User: The target is a DUF5615 domain-containing protein, and the site poses a chemical problem: an exposed strand with a few hydrophobic side chains, surrounded by arginines and lysines. A binder has to replace the water on that backbone while accommodating the charges.

Target: MIRFLIDEDMPRSTAPLLIQHGFPASDVRDIGLRSASDESIYAYAQKHGLTILTRDRGFGDIIRFPLSAHHGILVIRFPNETPTKTLNKFIVQQIVRLSETEIRGNVIIIDSKTIRIRRKEEK

Starting minibinder: DEELFKKAIKLIDEYAIELDEEERKFYKSGKVKSIDAKYDPKENILYAPLRDGKDEVIDIIFFLKDDKQSKELKDTVLKAVQ

Computed backbone of the complex, before any changes:
């Protein structure tokens, strides 16, 4: 089962909405990781087997966060002025569509036009 | 198949609006050797697994927006997978 760690650049309402749809989720602001570095958030996610949900493009850097080594990283690329309800509804809609194998170990880029799933070469 | 591959890469470039430096390097690297294009009629979603020289899926692109460019991509892919 996918369990989410929500970065602070996401709306605070995102974690409750994911929980409502059956996905355990924790917001970094609620677990003592407010203003934490990307590496600290990643370390927490690795320790707890969590999938990161973020708007920070830095999390998509496969040198910093190697493919297959983690539990999935979803990077959301929407304009900052996107209404929160619209953003949350869209994100949940796409997450429900994705399987655990499409998420685990992969970097997933989500915008209004595409979902892109980067997977490690050769297993 | 090569014509479809070139067309899909071109549409990815036009559509994947904002590629960072690593993404650009990936698509220009020559690692992608084939594209497998599929249509999910239940979700009305076009998606394309991209494969390397060992036939391993290394990237998957789902095309979500239903606009003119998305329609053109859908038509291209549906034509190829008949």
């Amino acid at each position: 089962m996918i369990r989410f760690l929500i970065d602070e650049d996401m709306p605070r309402s995102t974690a409750p909405l994911l929980i409502q749809h059956g996905f355990p989720a924790s917001d970094v602001r609620d677990i003592g990781l407010r203003s934490a570095s990307d590496e600290s958030i990643y370390a927490y996610a690795q320790k707890h087997g969590l999938t990161i949900l973020t708007r920070d493009r830095g999390f998509g850097d496969i040198i910093r966060f190697p493919l297959s080594a983690h539990h999935g990283i979803l990077v959301i690329r929407f304009p900052n002025e996107t209404p929160t309800k619209t953003l949350n509804k869209f994100i949940v809609q796409q997450i429900v569509r994705l399987s655990e194998t499409e998420i685990r170990g992969n970097v997933i880029i989500i915008d209004s036009k595409t979902i892109r799933i980067r997977r490690k070469e050769e297993k | 198949d090569e014509e479809l591959f070139k067309k899909a890469i071109k549409l990815i470039d036009e559509y994947a609006i904002e590629l960072d430096e690593e993404e650009r390097k990936f698509y220009k690297s020559g690692k992608v050797k084939s594209i497998d294009a599929k249509y999910d009629p239940k979700e009305n979603i076009l998606y394309a697994p991209l494969r390397d020289g060992k036939d391993e899926v290394i990237d998957i692109i789902f095309f979500l927006k239903d606009d003119k460019q998305s329609k053109e991509l859908k038509d291209t892919v549906l034509k190829a997978v008949q």

How does this 82-residue design approach it?

Advisor: Its fourth strand pairs with the target's strand. Binder Ile58, Ile60, Phe62 and Leu64 make backbone hydrogen bonds with target Arg119, Ile117, Ile115 and Lys113, respectively. Alongside, binder Glu18, Asp20 and Glu23 form salt bridges among target Arg57, Arg77 and Arg116. All structures and changes in binding here are computed, not measured.

User: Give me a call on binder Glu22 to Met: keep, cut, or indifferent?

Advisor: Cut; predicted binding worsens. Glu22, in the binder's second helix, sits near target Asp61, so removing its charge might seem helpful. But the mutant cannot be placed reliably on the target, leaving no contacts to compare. An acid may suit this largely basic surface despite one unfavorable neighbor.

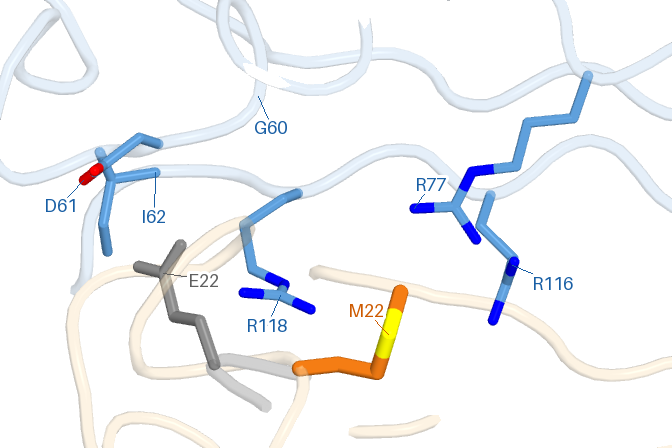
Binder Glu22 to Met, overlaid on the earlier pose, with the old side chain gray, the new one orange, and target residues including Asp61, Arg116 and Arg118 blue. Dashes in these pictures mark polar contacts in a single prediction; the text follows the consensus of the predictions, so the two can differ.

User: Say what Glu43 to Ser does to the interaction with the target.

Advisor: Nothing notable; the modelled interaction holds. This binder loop glutamate only grazes target Arg97, and serine makes no lasting contact, so there seems little to lose. Glu43 stays.

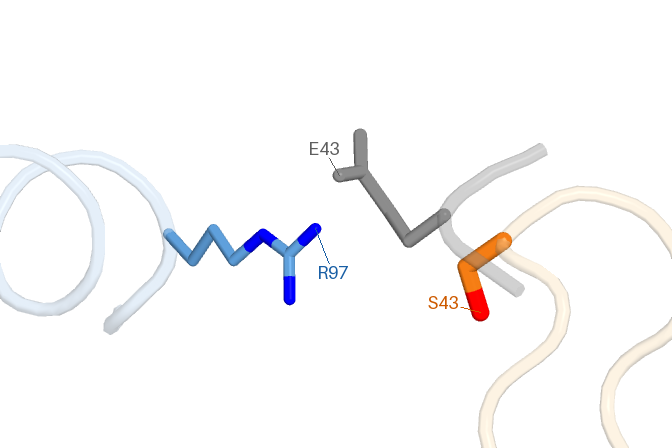
Binder Glu43 to Ser beside target Arg97.

User: True or false: with Glu18 to Asp, the binder no longer binds as well as the running best.

Advisor: False; it is predicted to bind far better, and this mutant becomes the running best. The loop residue keeps its salt bridge with target Arg57 and its backbone hydrogen bond to Arg77, and adds a backbone hydrogen bond to Arg57. Binder Glu22 also gains a salt bridge with target Arg118. Aspartate carries the same charge on a shorter arm, which plausibly lets the loop sit closer.

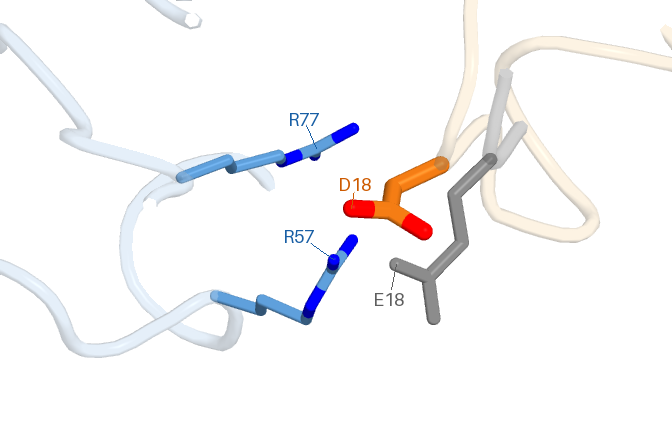
Binder Glu18 to Asp with target Arg57 and Arg77.

User: Where does the mutant with Ile60 to Trp and Leu64 to Arg stand relative to the running best?

Advisor: Far behind in predicted binding, so both are dropped. Binder Ile60 lies against target Ile117 and Arg119, while Leu64 nestles against a patch including target Phe90 and Ile115. The mutant has no dependable bound structure. Tryptophan may crowd the strand, or arginine may be a poor fit for that hydrophobic patch, but their effects cannot be separated.

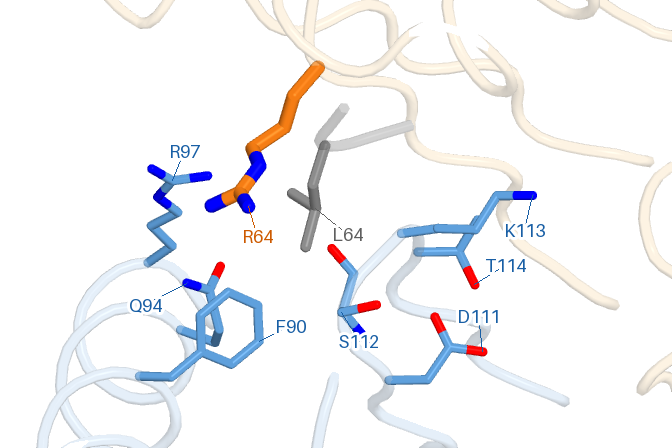
Binder Leu64 to Arg, overlaid on the earlier pose, near target Phe90, Gln94, Arg97 and Lys113.

User: Is binding preserved, improved, or reduced following Glu56 to Lys?

Advisor: Reduced, in the prediction, so Glu56 stays. This fourth-strand acid rests against target Glu122, like charge beside like. Lysine keeps the contact without forming a salt bridge, and binder Glu22 loses its bridge to target Arg118. Adding positive charge near so many arginines may outweigh relieving one repulsion.

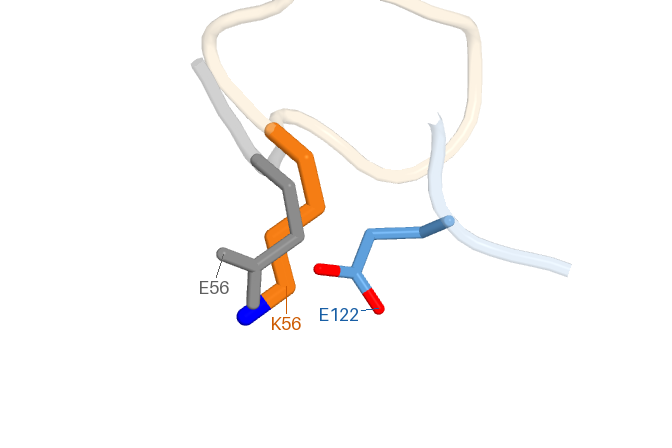
Binder Glu56 to Lys beside target Glu122.

User: Thinking about Asp59 to Asn for the binder. Worth it?

Advisor: Probably, yes. A large gain in binding is predicted, making this the running best. Asp59 only brushes target Ile117 and Arg118, whereas Asn59 lies against Ile117 and pairs with its backbone. That pairing belongs to binder Ile60 in the starting design, so the binder has shifted.

In the new pose, binder Asp18 adds a salt bridge with target Arg77, and binder Leu19 meets target Arg116. Binder Asp20 and Lys31 lose their salt bridges, and Phe26 leaves target Arg118. The gain probably reflects this whole rearrangement, perhaps because a neutral amide is easier to bury than a carboxylate.

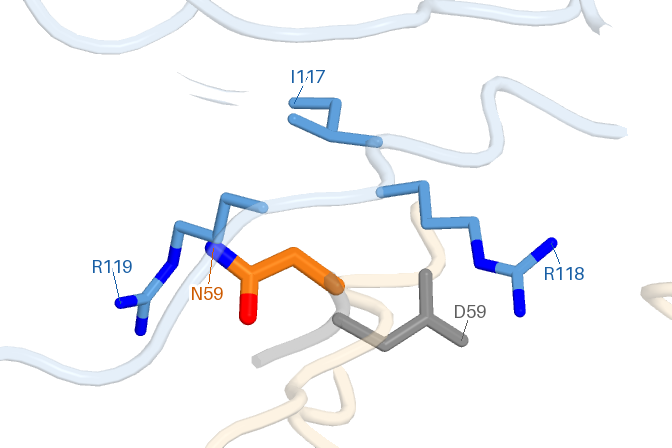
Binder Asp59 to Asn with target Ile117, Arg118 and Arg119.

User: Your call on Glu23 to Ile with Asp55 to Asn: keep, cut, or indifferent?

Advisor: Cut; computed binding worsens sharply. In the binder's second helix, isoleucine still touches target Arg116 but cannot reproduce glutamate's salt bridge. Binder Asp18 also loses its bridge to target Arg57, while loop residue 55 keeps its backbone bond with target Glu121. The lost bridges are a likely cause, though neither mutation is tested alone.

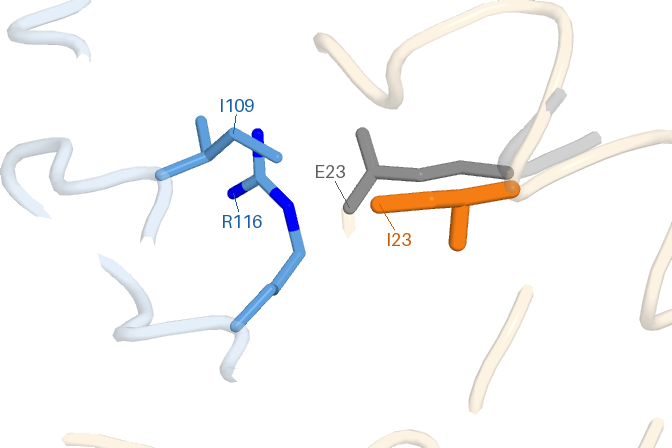
Binder Glu23 to Ile with target Ile109 and Arg116.

User: What does Ala16 to Lys do to the interaction?

Advisor: Nothing notable; it is expected to hold. Alanine, in a binder loop, just reaches target Thr114. Lysine extends to target Arg116, adding contact but bringing two positive charges together. Those effects may cancel, and Ala16 stays.

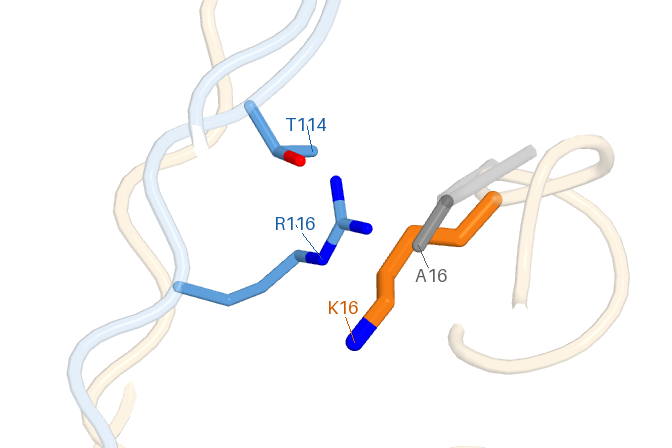
Binder Ala16 to Lys with target Thr114 and Arg116.

User: True or false: with Val57 to Tyr and Ile58 to Leu, the binder falls short of the running best.

Advisor: True; it is predicted to bind much less well, and neither is kept. On the fourth strand, Tyr57 retains valine's backbone bond with target Arg119 and its contacts with Arg119 and Glu121. Residue 58 still only skims the target. Elsewhere, binder Arg51 loses a salt bridge with target Glu121, along with a repulsion from Arg119, and binder Asp18 loses packing against target Arg77. These changes do not show which mutation is responsible.

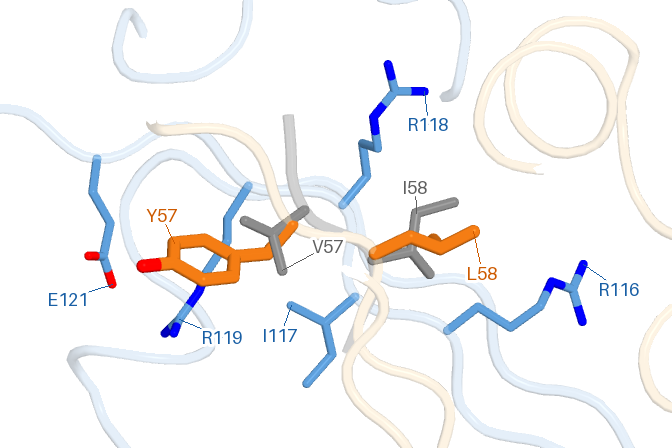
Binder Val57 to Tyr and Ile58 to Leu along target Arg116 to Arg119 and Glu121.

User: Where does Asp55 to Glu with Val57 to Ala stand against the running best?

Advisor: Ahead in predicted binding, and both mutations carry forward. Binder residues 55 and 57 keep their backbone bonds with target Glu121 and Arg119. Binder Asn59 gains a hydrogen bond and packing with target Arg119, and binder Arg51 settles against target Glu121, although binder Ile60 leaves target Arg116. A smaller residue at 57 may give its neighbors room, but the credit belongs to the pair.

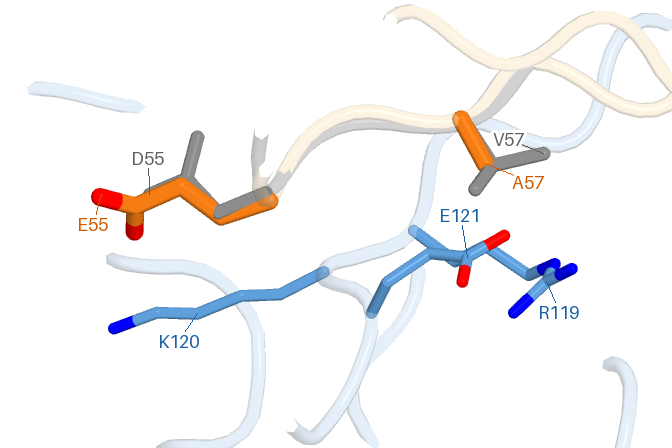
Binder Asp55 to Glu and Val57 to Ala with target Arg119, Lys120 and Glu121.

User: Following Ala57 to Tyr, is binding preserved, improved, or reduced?

Advisor: Greatly reduced, as modelled, so Ala57 stays. Tyrosine keeps the backbone pairing, adds a hydrogen bond to target Arg119 and reaches Lys120, yet binder Asn59 loses its hold on Arg119. The large ring probably disturbs the fit of the paired strands, despite making more contacts itself.

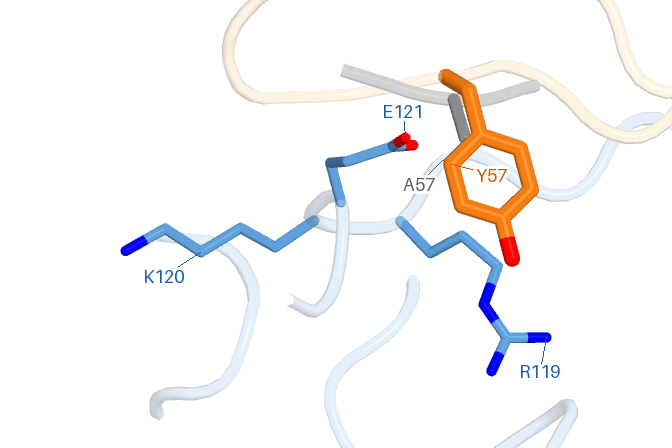
Binder Ala57 to Tyr with target Arg119, Lys120 and Glu121.

User: Thinking about Gln69 to Ala. Worth it?

Advisor: Not for binding; no change is expected. Gln69, in the binder's third helix, has only glancing contact with target Lys113, and alanine has no steady partner. Binder Ile58 picks up contact with target Arg118, to no evident benefit. The running best is unchanged.

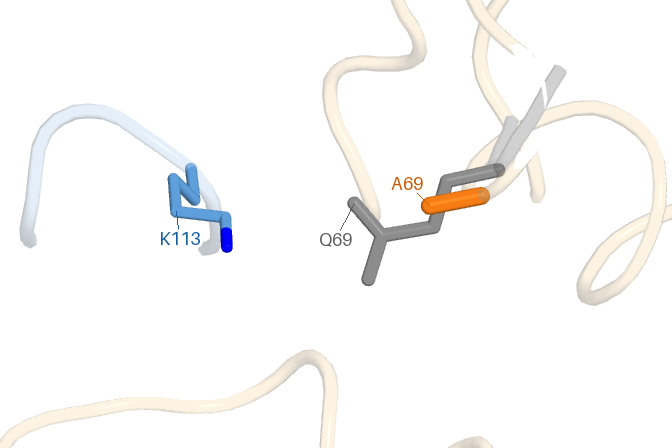
Binder Gln69 to Ala near target Lys113.

User: Keep, cut, or indifferent on Ala57 to Tyr together with Ile58 to Leu?

Advisor: Cut; predicted binding falls steeply. Tyr57 again hydrogen-bonds to target Arg119 while binder Asn59 loses that partner, and binder Arg51 loses packing against target Glu121. Leu58 makes fuller contact with target Arg116 and Arg118 without rescuing the design. Tyrosine alone already gives a large drop, so leucine's share is unclear from this pair.

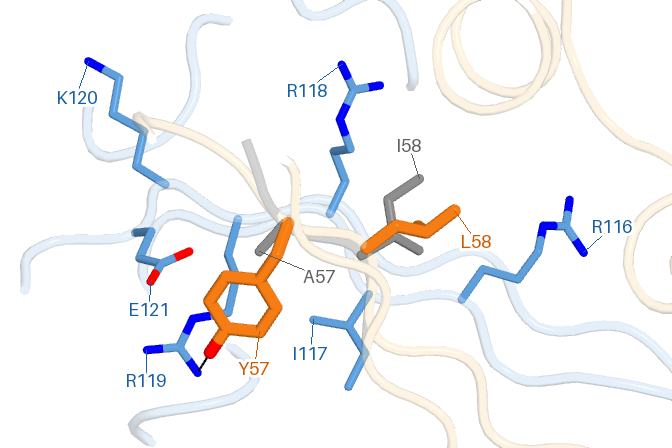
Binder Ala57 to Tyr and Ile58 to Leu along target Arg116 through Glu121.

User: Say what Glu2 to Asp does to the interaction.

Advisor: Nothing of note is predicted. Neither acid makes persistent contact with the target from this spot in the binder's first helix, so Glu2 stays.

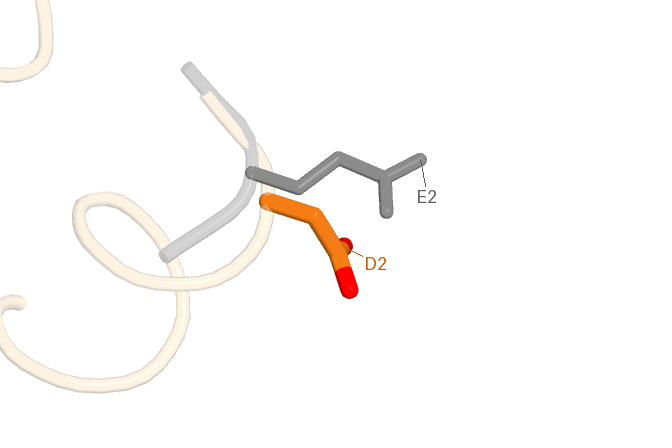
Binder Glu2 to Asp, with no target residue close enough to draw.

User: True or false: with Tyr15 to Phe, the binder no longer matches the running best.

Advisor: False; it is predicted to bind about as well, and Tyr15 stays. Either ring in the first helix rests on target Lys113 and Thr114, and the backbone hydrogen bond to Lys113 persists, so the hydroxyl appears dispensable. Binder Asn59 loses its contacts with target Arg119 here too, suggesting that this loss alone does not explain the Tyr57 results.

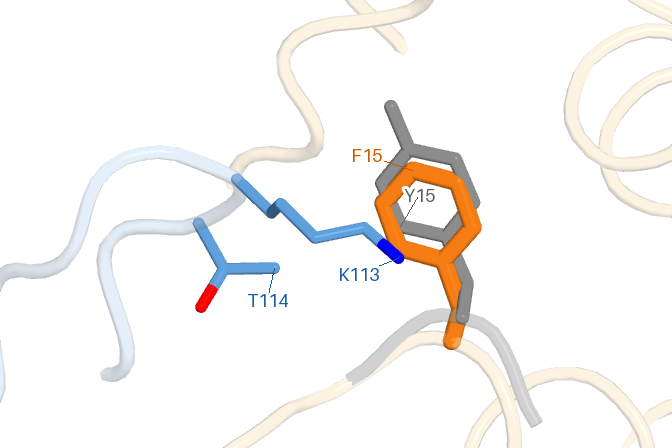
Binder Tyr15 to Phe with target Lys113 and Thr114.

User: Where does the Phe63 to Ser mutant stand?

Advisor: Far behind the running best in computed binding, so Phe63 stays. From the fourth strand, its ring covers target Phe90 and Ile115 along with Gln94, Lys113 and Thr114, and its backbone pairs with Lys113. With serine, no trustworthy pose emerges. A small polar side chain presumably cannot replace this hydrophobic anchor.

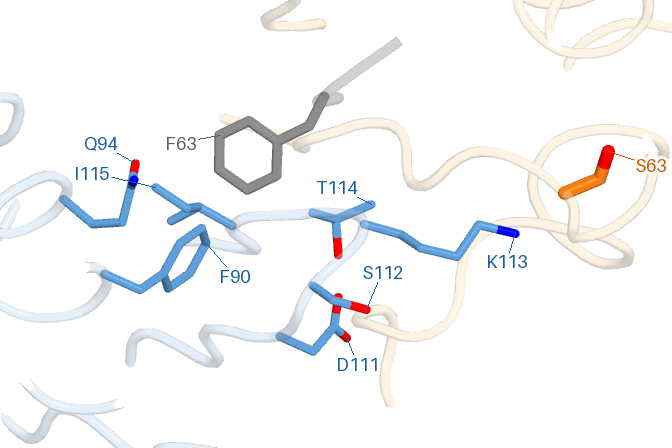
Binder Phe63 to Ser, overlaid on the earlier pose, near target Phe90, Gln94, Lys113 and Ile115.

User: Is binding preserved, improved, or reduced by Ile58 to Leu alone?

Advisor: Predicted binding is much reduced, and Ile58 stays. Isoleucine lightly touches target Arg116, Ile117 and Arg118, whereas leucine lies against both arginines, so the contacts do not explain the drop. Isoleucine branches next to the backbone and generally favors strands, so it may help hold this one in shape.

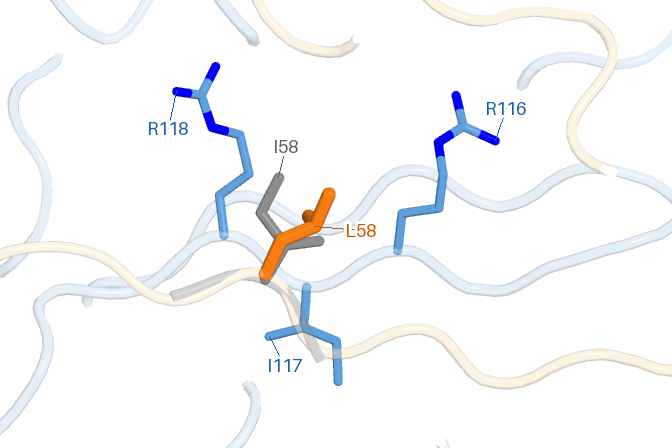
Binder Ile58 to Leu with target Arg116, Ile117 and Arg118.

User: Thinking about Glu56 to Lys on the present running best. Worth it?

Advisor: Probably not; binding is predicted to fall, so Glu56 remains. It now sits at the fringe of target Arg118, Arg119 and Glu121, while lysine grazes target Ile62, Arg119 and Glu121. Binder Asp20 even gains a salt bridge with target Arg118. A loss in both poses points to overall charge more than to any one contact.

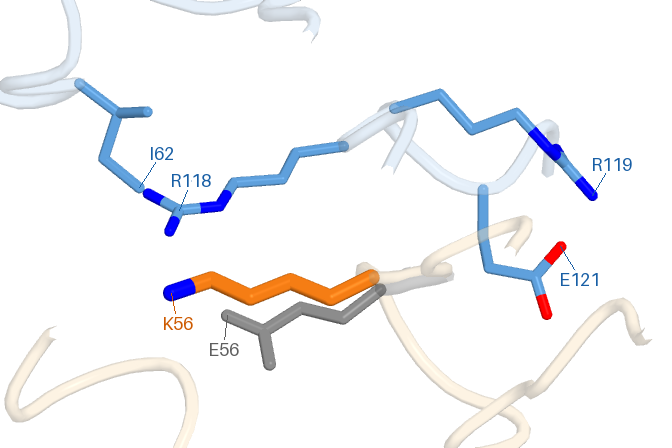
Binder Glu56 to Lys with target Ile62, Arg118, Arg119 and Glu121.

User: Give me a call on Ile60 to Val: keep, cut, or indifferent?

Advisor: Indifferent; modelled binding is flat. Both side chains touch target Thr114 and share the branching that suits a strand, so the extra carbon seems unimportant. Ile60 stays.

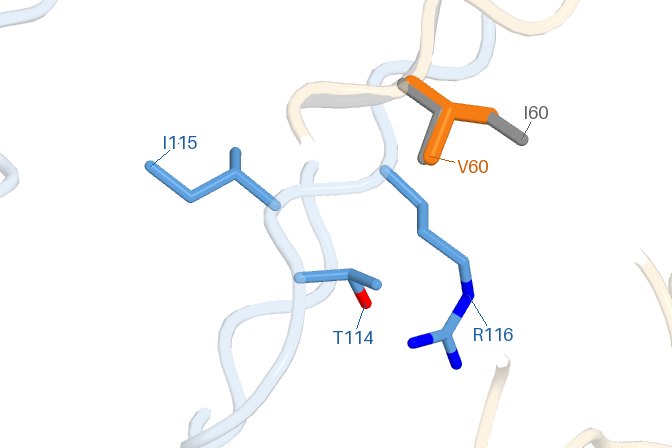
Binder Ile60 to Val with target Thr114, Ile115 and Arg116.

User: Which design is best overall, and what does this target want?

Advisor: The best carries Glu18 to Asp, Asp55 to Glu, Val57 to Ala and Asp59 to Asn. It is predicted to bind far better than the start, with a confidently modelled interface.

Final sequence: DEELFKKAIKLIDEYAIDLDEEERKFYKSGKVKSIDAKYDPKENILYAPLRDGKEEAINIIFFLKDDKQSKELKDTVLKAVQ

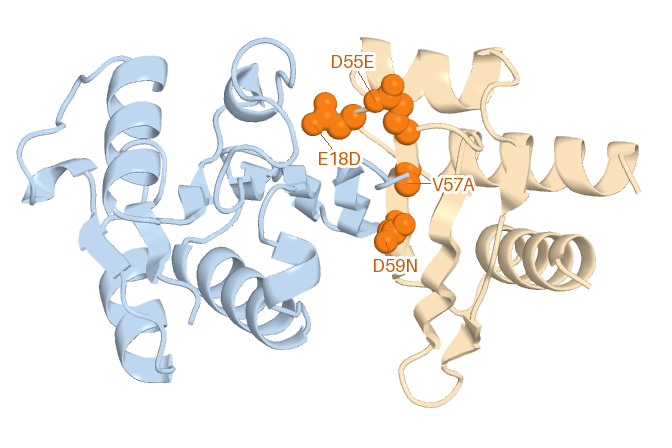
The final complex, with the target pale blue, the binder pale orange, and side chains that differ from the start as orange spheres.

The predictions favor a paired strand, with the backbones of binder Glu55, Ala57, Asn59, Ile61 and Phe63 bonded to target Glu121, Arg119, Ile117, Ile115 and Lys113, respectively. Along it they favor isoleucine at 58, neutral asparagine at 59 and a large hydrophobic ring at 63, against target Phe90. Small alanine suits 57, though its gain over valine is seen only alongside Glu55.

Beside the strand, they favor acids facing arginines: short binder Asp18 for target Arg57 and Arg77, and probably binder Glu23 for target Arg116. Binder positions 2, 15, 16, 43, 60 and 69 tolerate the mutations tried.

They disfavor methionine at 22, lysine at 56, bulky tyrosine at 57, leucine at 58 and serine at 63. On this target, the predictions reward a well-fitted strand flanked by acids more reliably than they reward extra side-chain contact.